# Antibody Fv variants against necrosis-inducing secreted protein 1

The target was necrosis-inducing secreted protein 1 from *Colletotrichum higginsianum*.

Target sequence: RIYGIAFPETVKAGDEVEAVITTENYIQAVQDIAIAFGIATEASAYPETLGNALGSFYLGPEESNTLENITETVTIPAGLAPGQYVVAAGLYSLYGASSSPTLSHYNVTVTVGNVTSETYVGSQR

Starting Fv, numbered sequentially along each chain: VH: EVQLVQSGAEVKKPGSSVKVSCKASGYIFTKYIIHWVRQAPGQGLEWIGEIDPKHRILKYNQKFKDRATLTVDKSTSTAYMELSSLRSEDTAVYYCARNSPDISPHVMAVWGQGTLVTVSS VL: DIQMTQSPSSVSASVGDRVTITCKASQSIDDYLAWYQQKPGKSPKLLIYKIFGLPSGVPSRFSDSGSGTDFTLTISSLQPEDFATYFCQQDDENTLTFGGGTKVEIK

Predicted complex (target, then binder):
């Protein structure tokens, strides 16, 4: 199953970046349907919201129950002022034999600055 | 055969830094997470942090976040842990350990031999 | 952070004895728990990951039980090679944390 996300610790406004979707082994089969990313200032990063849209991605059977992480390309909005932001993800999944619909929320704090870093920060479980 | 071979023991003065290396072999370095754990003499285990080498994804124990730096060199399949502003209580054996993705990202399935770091004035 | 409280800190036992080690989490960790064995002068070794049970190559005399906050490692009949220190580790939240360890000593 998916357990989190990771983004570059520092991103440059306007850059294309790889969002990393972190995966783990799990005892139930999971159908991951879709994941959406957003970005907000720390002050506007509310629970159950994503901020400004970065992209939304279908996952489906081929991107479910993987042991390797999943990557999706997003573009950082060009007009973002330098500073601290929260990148958030909303995940829609169906769990187990009953296909139980489940929403998950992940976030990381990133810095908008002059360069997109090679190092990433991971969300918490 | 999977191996993690660490650099040798070090003796350091308070206020200095140490950088421990962990050379990986027998597997594809970028497919596994490296954890760092320390064990003070006669004490338990304390997690320092982890790095996923493919995208250099970092997580730190907040206790160490301001002093610890985890890096990798993909070309040599080597992980590094640097700890700065050393104190006597940092005296410990420092371990690198690799996960097993079929078990969990967060379990330590393969361990290095450990590196004793002694901090004394 | 989740605190892992492990007891007893040590136990003296004879070959053939049943040994029970407990680990308590400060909040529910569901089944996200691992057990490690460490022999003197050696690196720790992964013994059990509770979600997936006993790994191949681990003797059947080792078992774990519990869920949520209270967990138990049992050695049903202690062997000479089982004299070691045992640690639990939670894998549920942010900072990975270990129990303080239980040293199993020869009586």
């Amino acid at each position: 199953r998916i357990y989190g996300i990771a983004f570059p610790e520092t991103v440059k406004a306007g850059d294309e970046v790889e969002a990393v979707i972190t995966t783990e082994n799990y005892i139930q089969a999971v159908q991951d349907i879709a994941i959406a990313f957003g970005i907000a200032t720390e002050a506007s990063a509310y629970p159950e919201t994503l901020g400004n849209a970065l992209g939304s991605f279908y996952l489906g059977p081929e991107e479910s129950n993987t042991l390797e992480n999943i990557t999706e390309t997003v573009t950082i909005p060009a007009g973002l002022a330098p500073g601290q932001y929260v990148v958030a993800a909303g995940l829609y999944s169906l769990y187990g034999a009953s296909s139980s619909p489940t929403l998950s929320h992940y976030n990381v704090t990133v810095t908008v600055g002059n360069v997109t870093s090679e190092t990433y920060v991971g969300s918490q479980r | 055969e999977v191996q993690l071979v660490q650099s040798g023991a070090e003796v350091k003065k308070p206020g200095s830094s140490v950088k421990v290396s962990c050379k990986a072999s027998g597997y594809i370095f970028t497919k596994y997470i490296i954890h760092w754990v320390r064990q003070a003499p006669g004490q338990g285990l304390e997690w320092i942090g982890e790095i996923d080498p493919k995208h250099r994804i970092l997580k730190y124990n907040q206790k160490f976040k301001d002093r610890a730096t985890l890096t990798v060199d993909k070309s040599t399949s080597t992980a590094y842990m640097e700890l700065s502003s050393l104190r006597s209580e940092d005296t410990a054996v420092y371990y690198c350990a690799r996960n097993s993705p079929d078990i969990s990202p967060h379990v330590m399935a393969v361990w290095g031999q450990g590196t004793l770091v002694t901090v004394s004035s | 952070d989740i605190q892992m409280t492990q007891s007893p800190s040590s136990v003296s036992a004879s070959v053939g004895d049943r040994v029970t080690i407990t680990c308590k989490a400060s909040q529910s960790i569901d089944d996200y728990l691992a057990w490690y064995q460490q022999k003197p002068g050696k690196s720790p070794k992964l013994l059990i990951y509770k979600i997936f049970g006993l790994p191949s190559g681990v003797p059947s005399r080792f078992s774990d039980s519990g869920s949520g906050t209270d967990f138990t490692l049992t050695i049903s009949s202690l062997q000479p090679e089982d004299f070691a220190t045992y640690f639990c580790q939670q894998d549920d939240e942010n900072t990975l944390t270990f129990g303080g360890g239980t040293k199993v000593e020869i009586k």

All structures and binding outcomes here were computational predictions, and none was measured.

## Mutant 1

The predicted effect of VH p.Ile57Leu + VL p.Tyr32Gln + VL p.Asn94Tyr on binding, judged against the start, was a large reduction. Originally, VH Ile57 rested against target Ala6, Val20 and Tyr120, VL Tyr32 engaged target Arg1 and Arg125, and VL Asn94 lay against target Gln124. The mutant could not be placed reliably on the target, so the cause remained unclear. The start remained the working design.

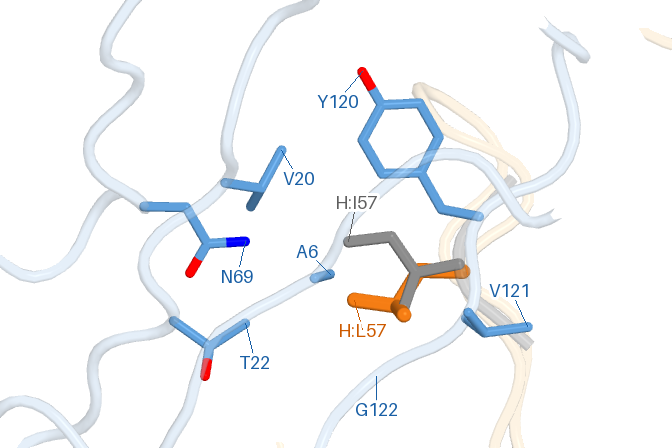
VH p.Ile57Leu near target Ala6, Val20 and Tyr120, with the old side chain gray, the new one orange and target residues blue. The close-ups each come from a single predicted structure, whose polar contacts are dashed; the discussion ignores those that don't recur across predictions.

## Mutant 2

With VH p.Pro101His + VH p.His106Tyr, the binder's hold was predicted to loosen. In CDR-H3, position 101 stayed marginal, while Tyr106 lay against target Tyr3 and Arg125 without the histidine's hydrogen bond to Arg125. Either the larger ring or the loss of proline's rigidity may have hurt. Neither mutation was kept.

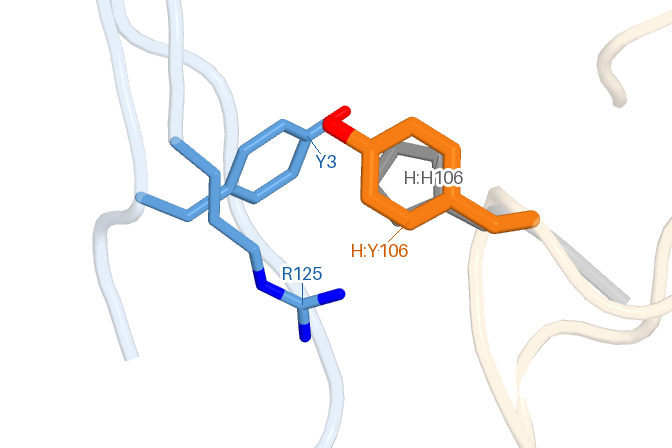
VH p.His106Tyr beside target Tyr3 and Arg125.

## Mutant 3

VH p.Lys31Glu + VL p.Tyr32Asp rendered the binder far less potent in predicted binding. VH position 31 lost its salt bridge to target Glu68, which a glutamate would tend to repel. VL Asp32 lost the tyrosine's contacts with target Arg1 and Arg125, perhaps being too short despite its complementary charge. Both were dropped.

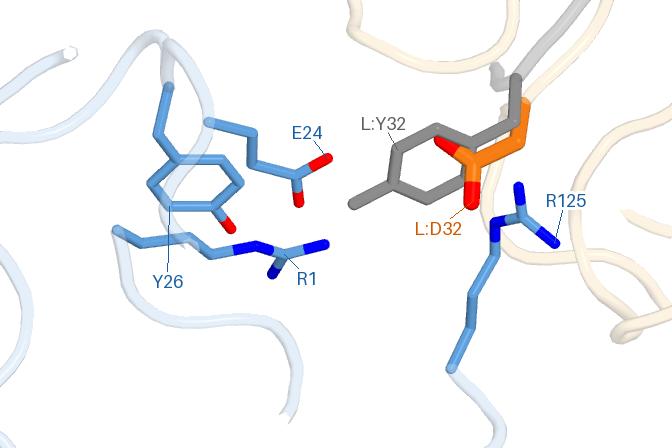
VL p.Tyr32Asp near target Arg1, Glu24 and Arg125.

## Mutant 4

Predicted binding improved after VH p.Arg56Leu + VL p.Asp92Trp. In CDR-L3, Asp92 had only grazed target Arg125, whereas tryptophan packed against it and added a backbone hydrogen bond. In CDR-H2, Leu56 gave up the salt bridge to target Glu118 but kept the backbone pairing with target Tyr120. A broad aromatic ring suits arginine's flat, charged group, which may explain the gain, although neither mutation was tested alone. This became the working design.

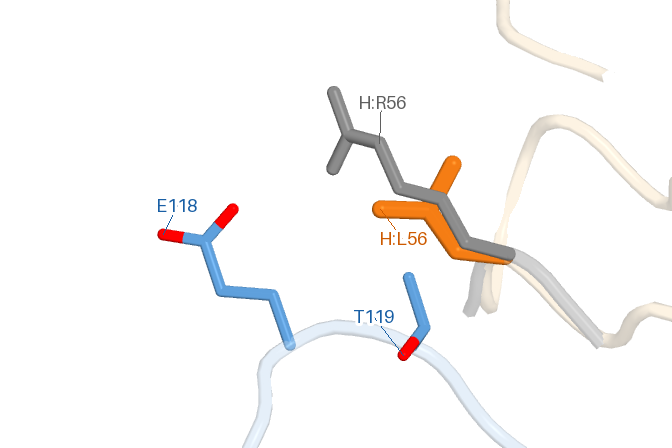
VH p.Arg56Leu beside target Glu118 and Thr119.

## Mutant 5

Carrying VH p.Lys31Tyr + VH p.His106Val + VL p.Tyr32Asp + VL p.Trp92Asp, the binder was predicted to attach far less firmly than the working design. VH position 31 stayed peripheral, but VH Val106 lost the packing against target Tyr3, and neither new VL aspartate held a lasting contact. Stripping rings from around target Tyr3 and Arg125 probably drove the loss. The mutant was discarded.

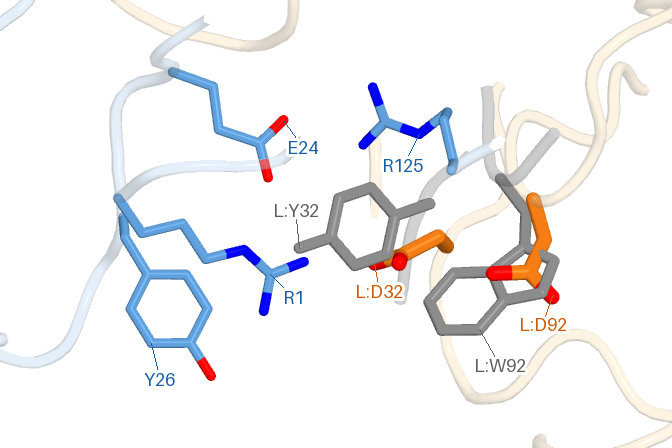
VL p.Tyr32Asp + VL p.Trp92Asp near target Arg1, Glu24 and Arg125.

## Mutant 6

The computed effect of VH p.Leu56Arg + VH p.Asp102Glu + VL p.Tyr32Arg + VL p.Trp92Tyr was a reduction in binding. VH Arg56 regained the salt bridge to target Glu118, and VH Glu102 preserved the backbone hydrogen bond to target Asn25. VL Arg32 paired with target Glu24 but sat near the positive target Arg1 and Arg125. VL Tyr92 kept its backbone bond to Arg125 without tryptophan's packing, a possible source of the loss. The working design stood.

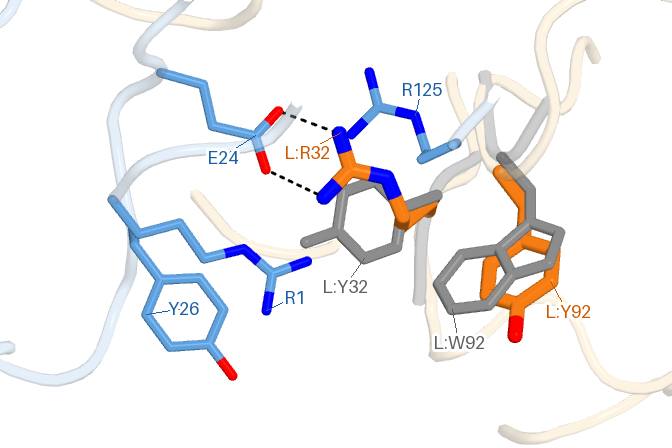
VL p.Tyr32Arg + VL p.Trp92Tyr near target Arg1, Glu24 and Arg125.

## Mutant 7

With VH p.Asp52His + VL p.Ile51Val + VL p.Asp91Trp, the modelled hold loosened greatly. The first two positions were marginal before and after. In CDR-L3, Trp91 lost the aspartate's backbone hydrogen bond to target Arg125, and VL Tyr32 also stopped packing against that arginine. The bulky ring may have disturbed this site. None was retained.

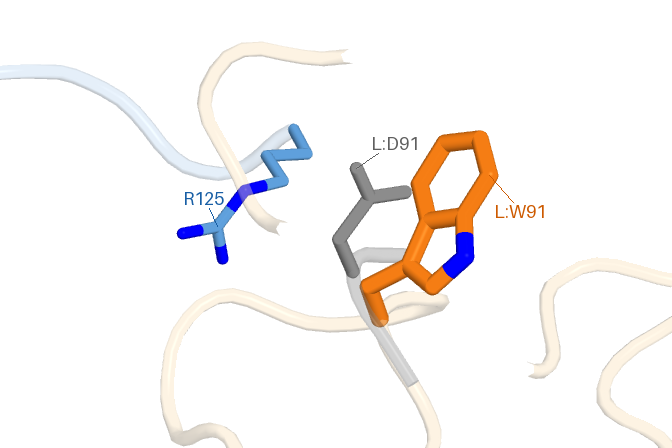
VL p.Asp91Trp beside target Arg125.

## Mutant 8

VH p.Leu56Arg + VL p.Glu93Asp made predicted binding slightly weaker than that of the working design. VH Arg56 again bridged to target Glu118, and VL Asp93 gained a hydrogen bond to target Gln124. Losses elsewhere, including the backbone bond from VL Trp92 to target Arg125, may have outweighed these gains. The mutant was set aside.

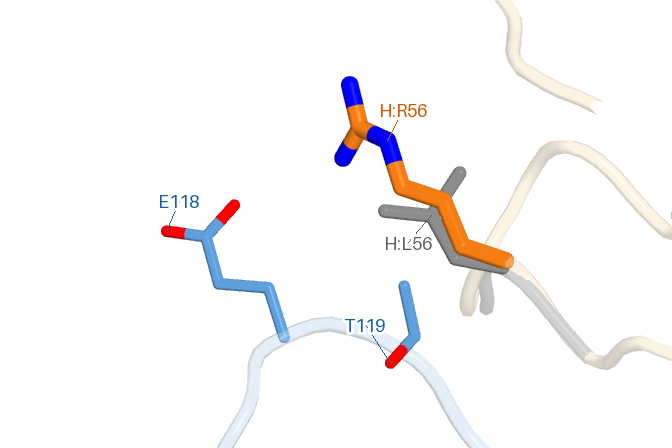
VH p.Leu56Arg beside target Glu118 and Thr119.

## Mutant 9

Predicted binding remained comparable after VH p.Leu56Arg + VL p.Tyr32Arg + VL p.Asn94Asp. The new arginines paired with target Glu118 and Glu24, respectively. VL position 94 traded hydrogen bonds with target Ser123 and Gln124 for a salt bridge to target Arg125 and a hydrogen bond to its backbone. Like charges near VL Arg32 and lost packing by VL Trp92 may have offset the new pairings. The working design was unchanged.

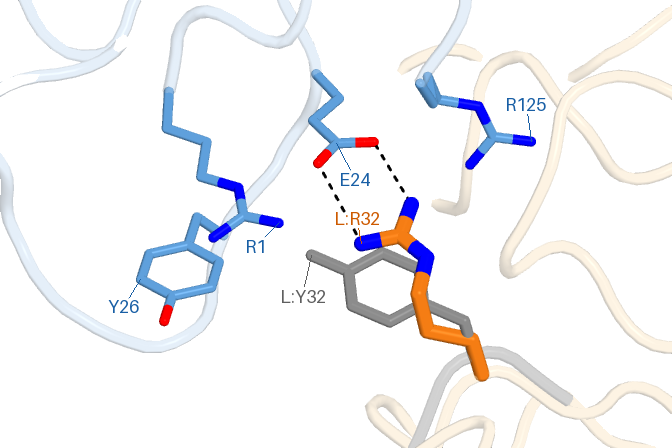
VL p.Tyr32Arg near target Arg1, Glu24 and Arg125.

## Mutant 10

Carrying VH p.Leu56Arg + VL p.Phe52Gly + VL p.Asn94Asp, the binder was expected to attach less firmly. VH Arg56 and VL Asp94 formed the same salt bridges as in mutant 9, but glycine removed the CDR-L2 ring that had covered target Asn25 and Tyr26. That was a plausible cause, although the two mutants also differed at VL position 32. Nothing was carried forward.

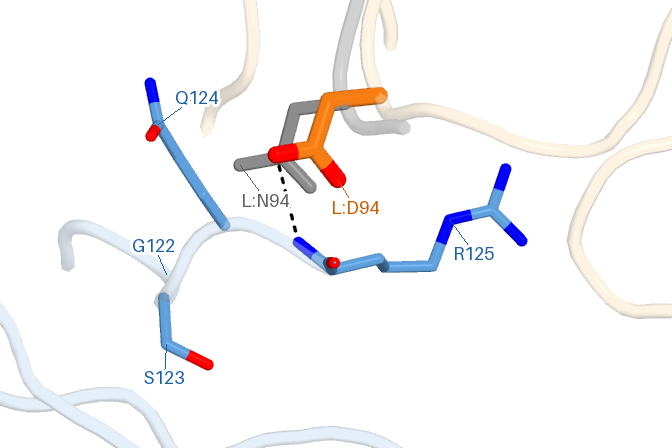
VL p.Asn94Asp beside target Ser123, Gln124 and Arg125.

## Mutant 11

The predicted effect of VH p.Pro101Asp + VH p.Asp102Glu + VL p.Phe52Pro + VL p.Trp92Asp was a large reduction in binding. The mutated CDR-H3 positions changed their contacts little. VL Pro52 met target Ile27 instead of Asn25 and Tyr26, and VL Asp92 scarcely reached target Arg125. Losing both aromatic side chains probably mattered, and the mutant was dropped.

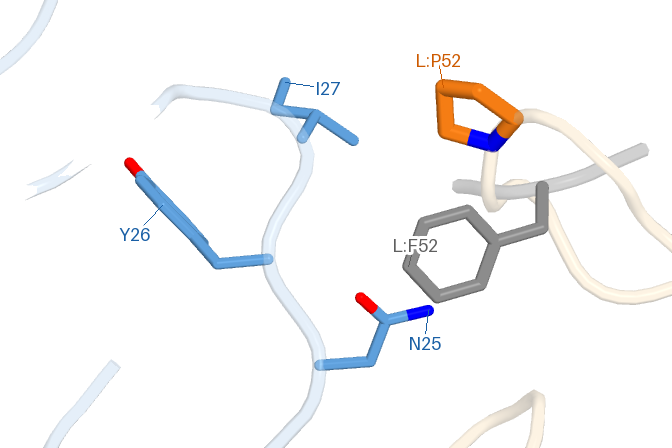
VL p.Phe52Pro beside target Asn25, Tyr26 and Ile27.

## Mutant 12

With VL p.Trp92Asp + VL p.Glu93Asp, the modelled hold probably loosened. VL Asp92 formed a salt bridge with target Arg125 in place of the tryptophan's packing and backbone bond, while VL position 93 stayed at the fringe of target Gln124. This tentatively suggested that charge pairing could not replace the ring. Neither mutation was kept.

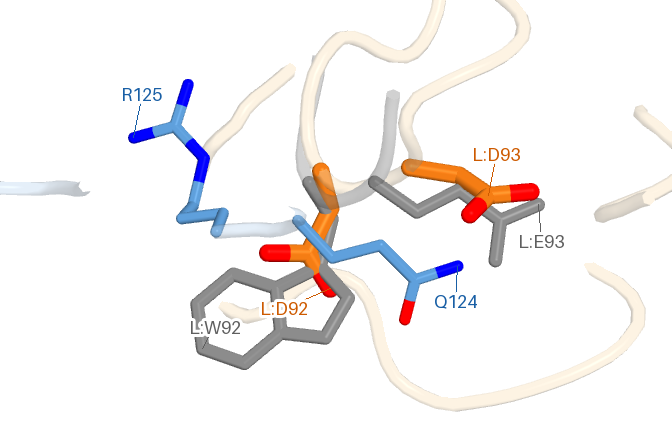
VL p.Trp92Asp + VL p.Glu93Asp beside target Gln124 and Arg125.

## Mutant 13

VH p.Ile33Tyr + VH p.Leu56Arg + VL p.Asn94Asp rendered the binder slightly more potent in predicted binding. In CDR-H1, Ile33 had made no stable contact, whereas the longer, polar tyrosine hydrogen-bonded to target Asn69. VH Arg56 and VL Asp94 bridged to target Glu118 and Arg125. That pair had appeared without a net gain in mutants 9 and 10, so Tyr33 plausibly helped, though it was not isolated. This became the working design.

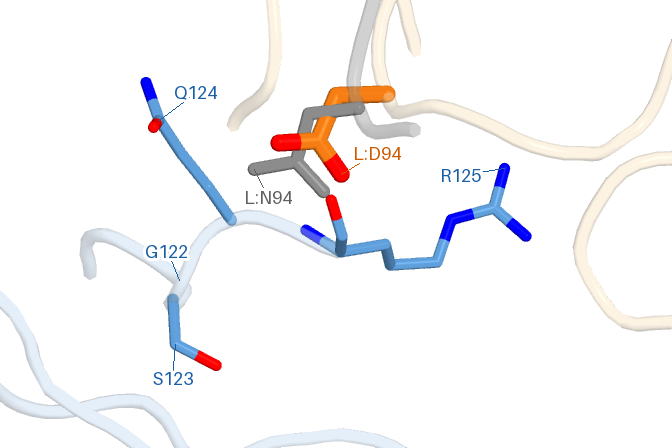
VL p.Asn94Asp near target Gly122, Ser123, Gln124 and Arg125.

## Mutant 14

Computed binding improved slightly after VH p.Ile103Phe + VH p.His106Phe + VL p.Tyr32Arg + VL p.Glu93Asp. VH Phe106 kept the packing against target Tyr3 and Arg125 without histidine's hydrogen bond, suggesting that bond was dispensable. VL Arg32 exchanged a hydrogen bond to target Arg1 for a salt bridge to target Glu24, despite nearby positive charges. Contacts at VH position 103 and VL position 93 were unchanged, and VL Trp92 regained its backbone bond to target Arg125. No single mutation could be credited, and all four entered the working design.

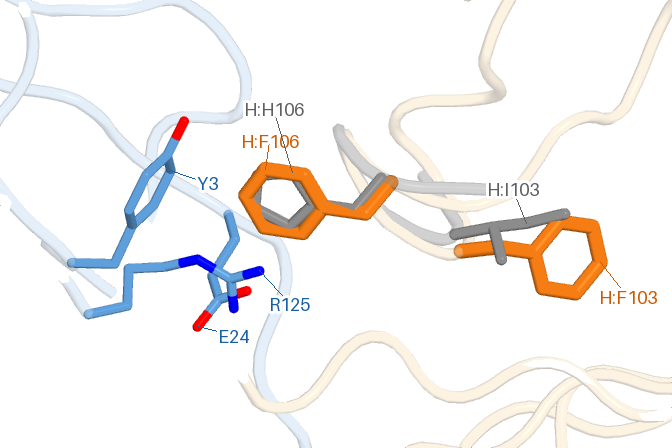
VH p.His106Phe + VH p.Ile103Phe near target Tyr3, Glu24 and Arg125.

## Mutant 15

Carrying VL p.Ile51Glu + VL p.Asp93Ser, the binder was predicted to attach slightly less firmly. VL Glu51 made fuller contact with target Ile27, and VL Ser93 kept the backbone bond to target Arg125. These local contacts did not explain the decline, although elsewhere VH Arg56 lost its salt bridge to target Glu118. The working design stood.

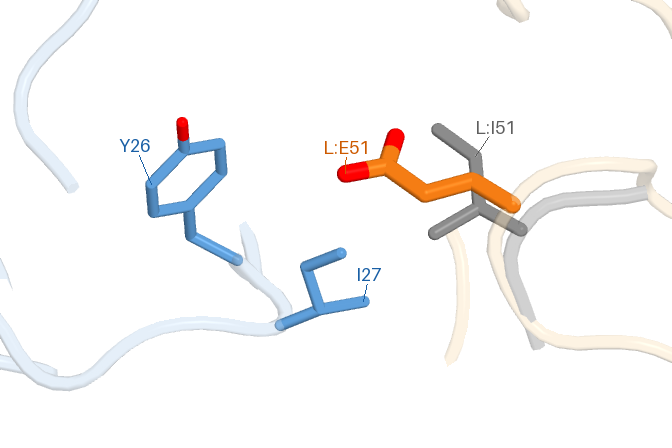
VL p.Ile51Glu beside target Tyr26 and Ile27.

## Mutant 16

The predicted effect of VH p.Tyr33Thr + VH p.Ser100Asn + VL p.Phe52Ala was a reduction in binding. VH Thr33 lost the tyrosine's hydrogen bonds to target Tyr3 and Asn69, and VL Ala52 lost the packing against target Asn25 and Tyr26. Both were probably too short to reach. VH position 100 made no lasting contact either way. The mutant was discarded.

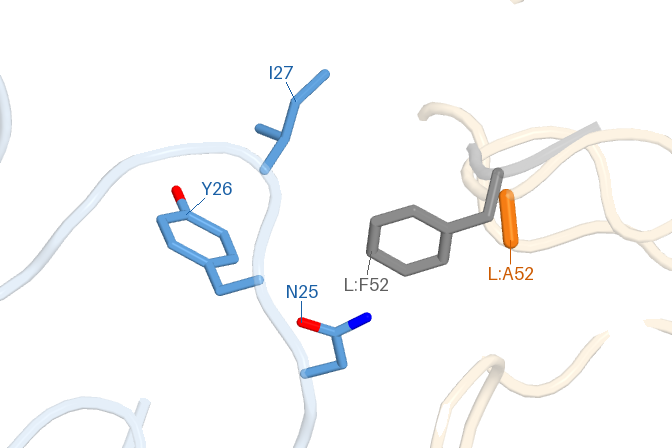
VL p.Phe52Ala beside target Asn25, Tyr26 and Ile27.

## The final design

Mutant 14 was the best overall, with a confidently modelled interface and far better predicted binding than the start. It carried VH p.Ile33Tyr + VH p.Ile103Phe + VH p.His106Phe + VL p.Tyr32Arg + VL p.Asp92Trp + VL p.Glu93Asp + VL p.Asn94Asp.

Final sequence: VH: EVQLVQSGAEVKKPGSSVKVSCKASGYIFTKYYIHWVRQAPGQGLEWIGEIDPKHRILKYNQKFKDRATLTVDKSTSTAYMELSSLRSEDTAVYYCARNSPDFSPFVMAVWGQGTLVTVSS VL: DIQMTQSPSSVSASVGDRVTITCKASQSIDDRLAWYQQKPGKSPKLLIYKIFGLPSGVPSRFSDSGSGTDFTLTISSLQPEDFATYFCQQDWDDTLTFGGGTKVEIK

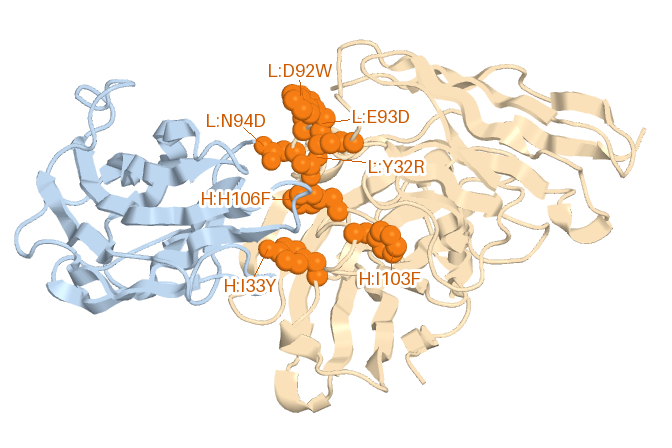
The whole final complex, with the target pale blue, the binder pale orange and side chains that differ from the start as orange spheres.

## What the target wants from a binder

The predictions favored surrounding target Arg125 with aromatic rings, acidic groups and backbone hydrogen bonds, supplied by VL Asp91, Trp92, Asp93 and Asp94 and by VH Phe106, which also covered target Tyr3. They also favored an aromatic at VL position 52 against target Asn25 and Tyr26, tyrosine at VH position 33 reaching target Tyr3 and Asn69, and a long polar side chain, arginine or tyrosine, at VL position 32 near target Glu24.

In CDR-H2, positions 56 and 58 paired with the backbone of target Tyr120, with either arginine or leucine workable at 56, while Ile57 covered the hydrophobic patch of target Ala6, Val20 and Tyr120. VH Lys31 complemented target Glu68.

The predictions disfavored mutants with small residues at VL position 52, aspartate at VL position 32 or 92, tryptophan at VL position 91, or glutamate at VH position 31. Because mutations always came in groups, each of these preferences was an inference.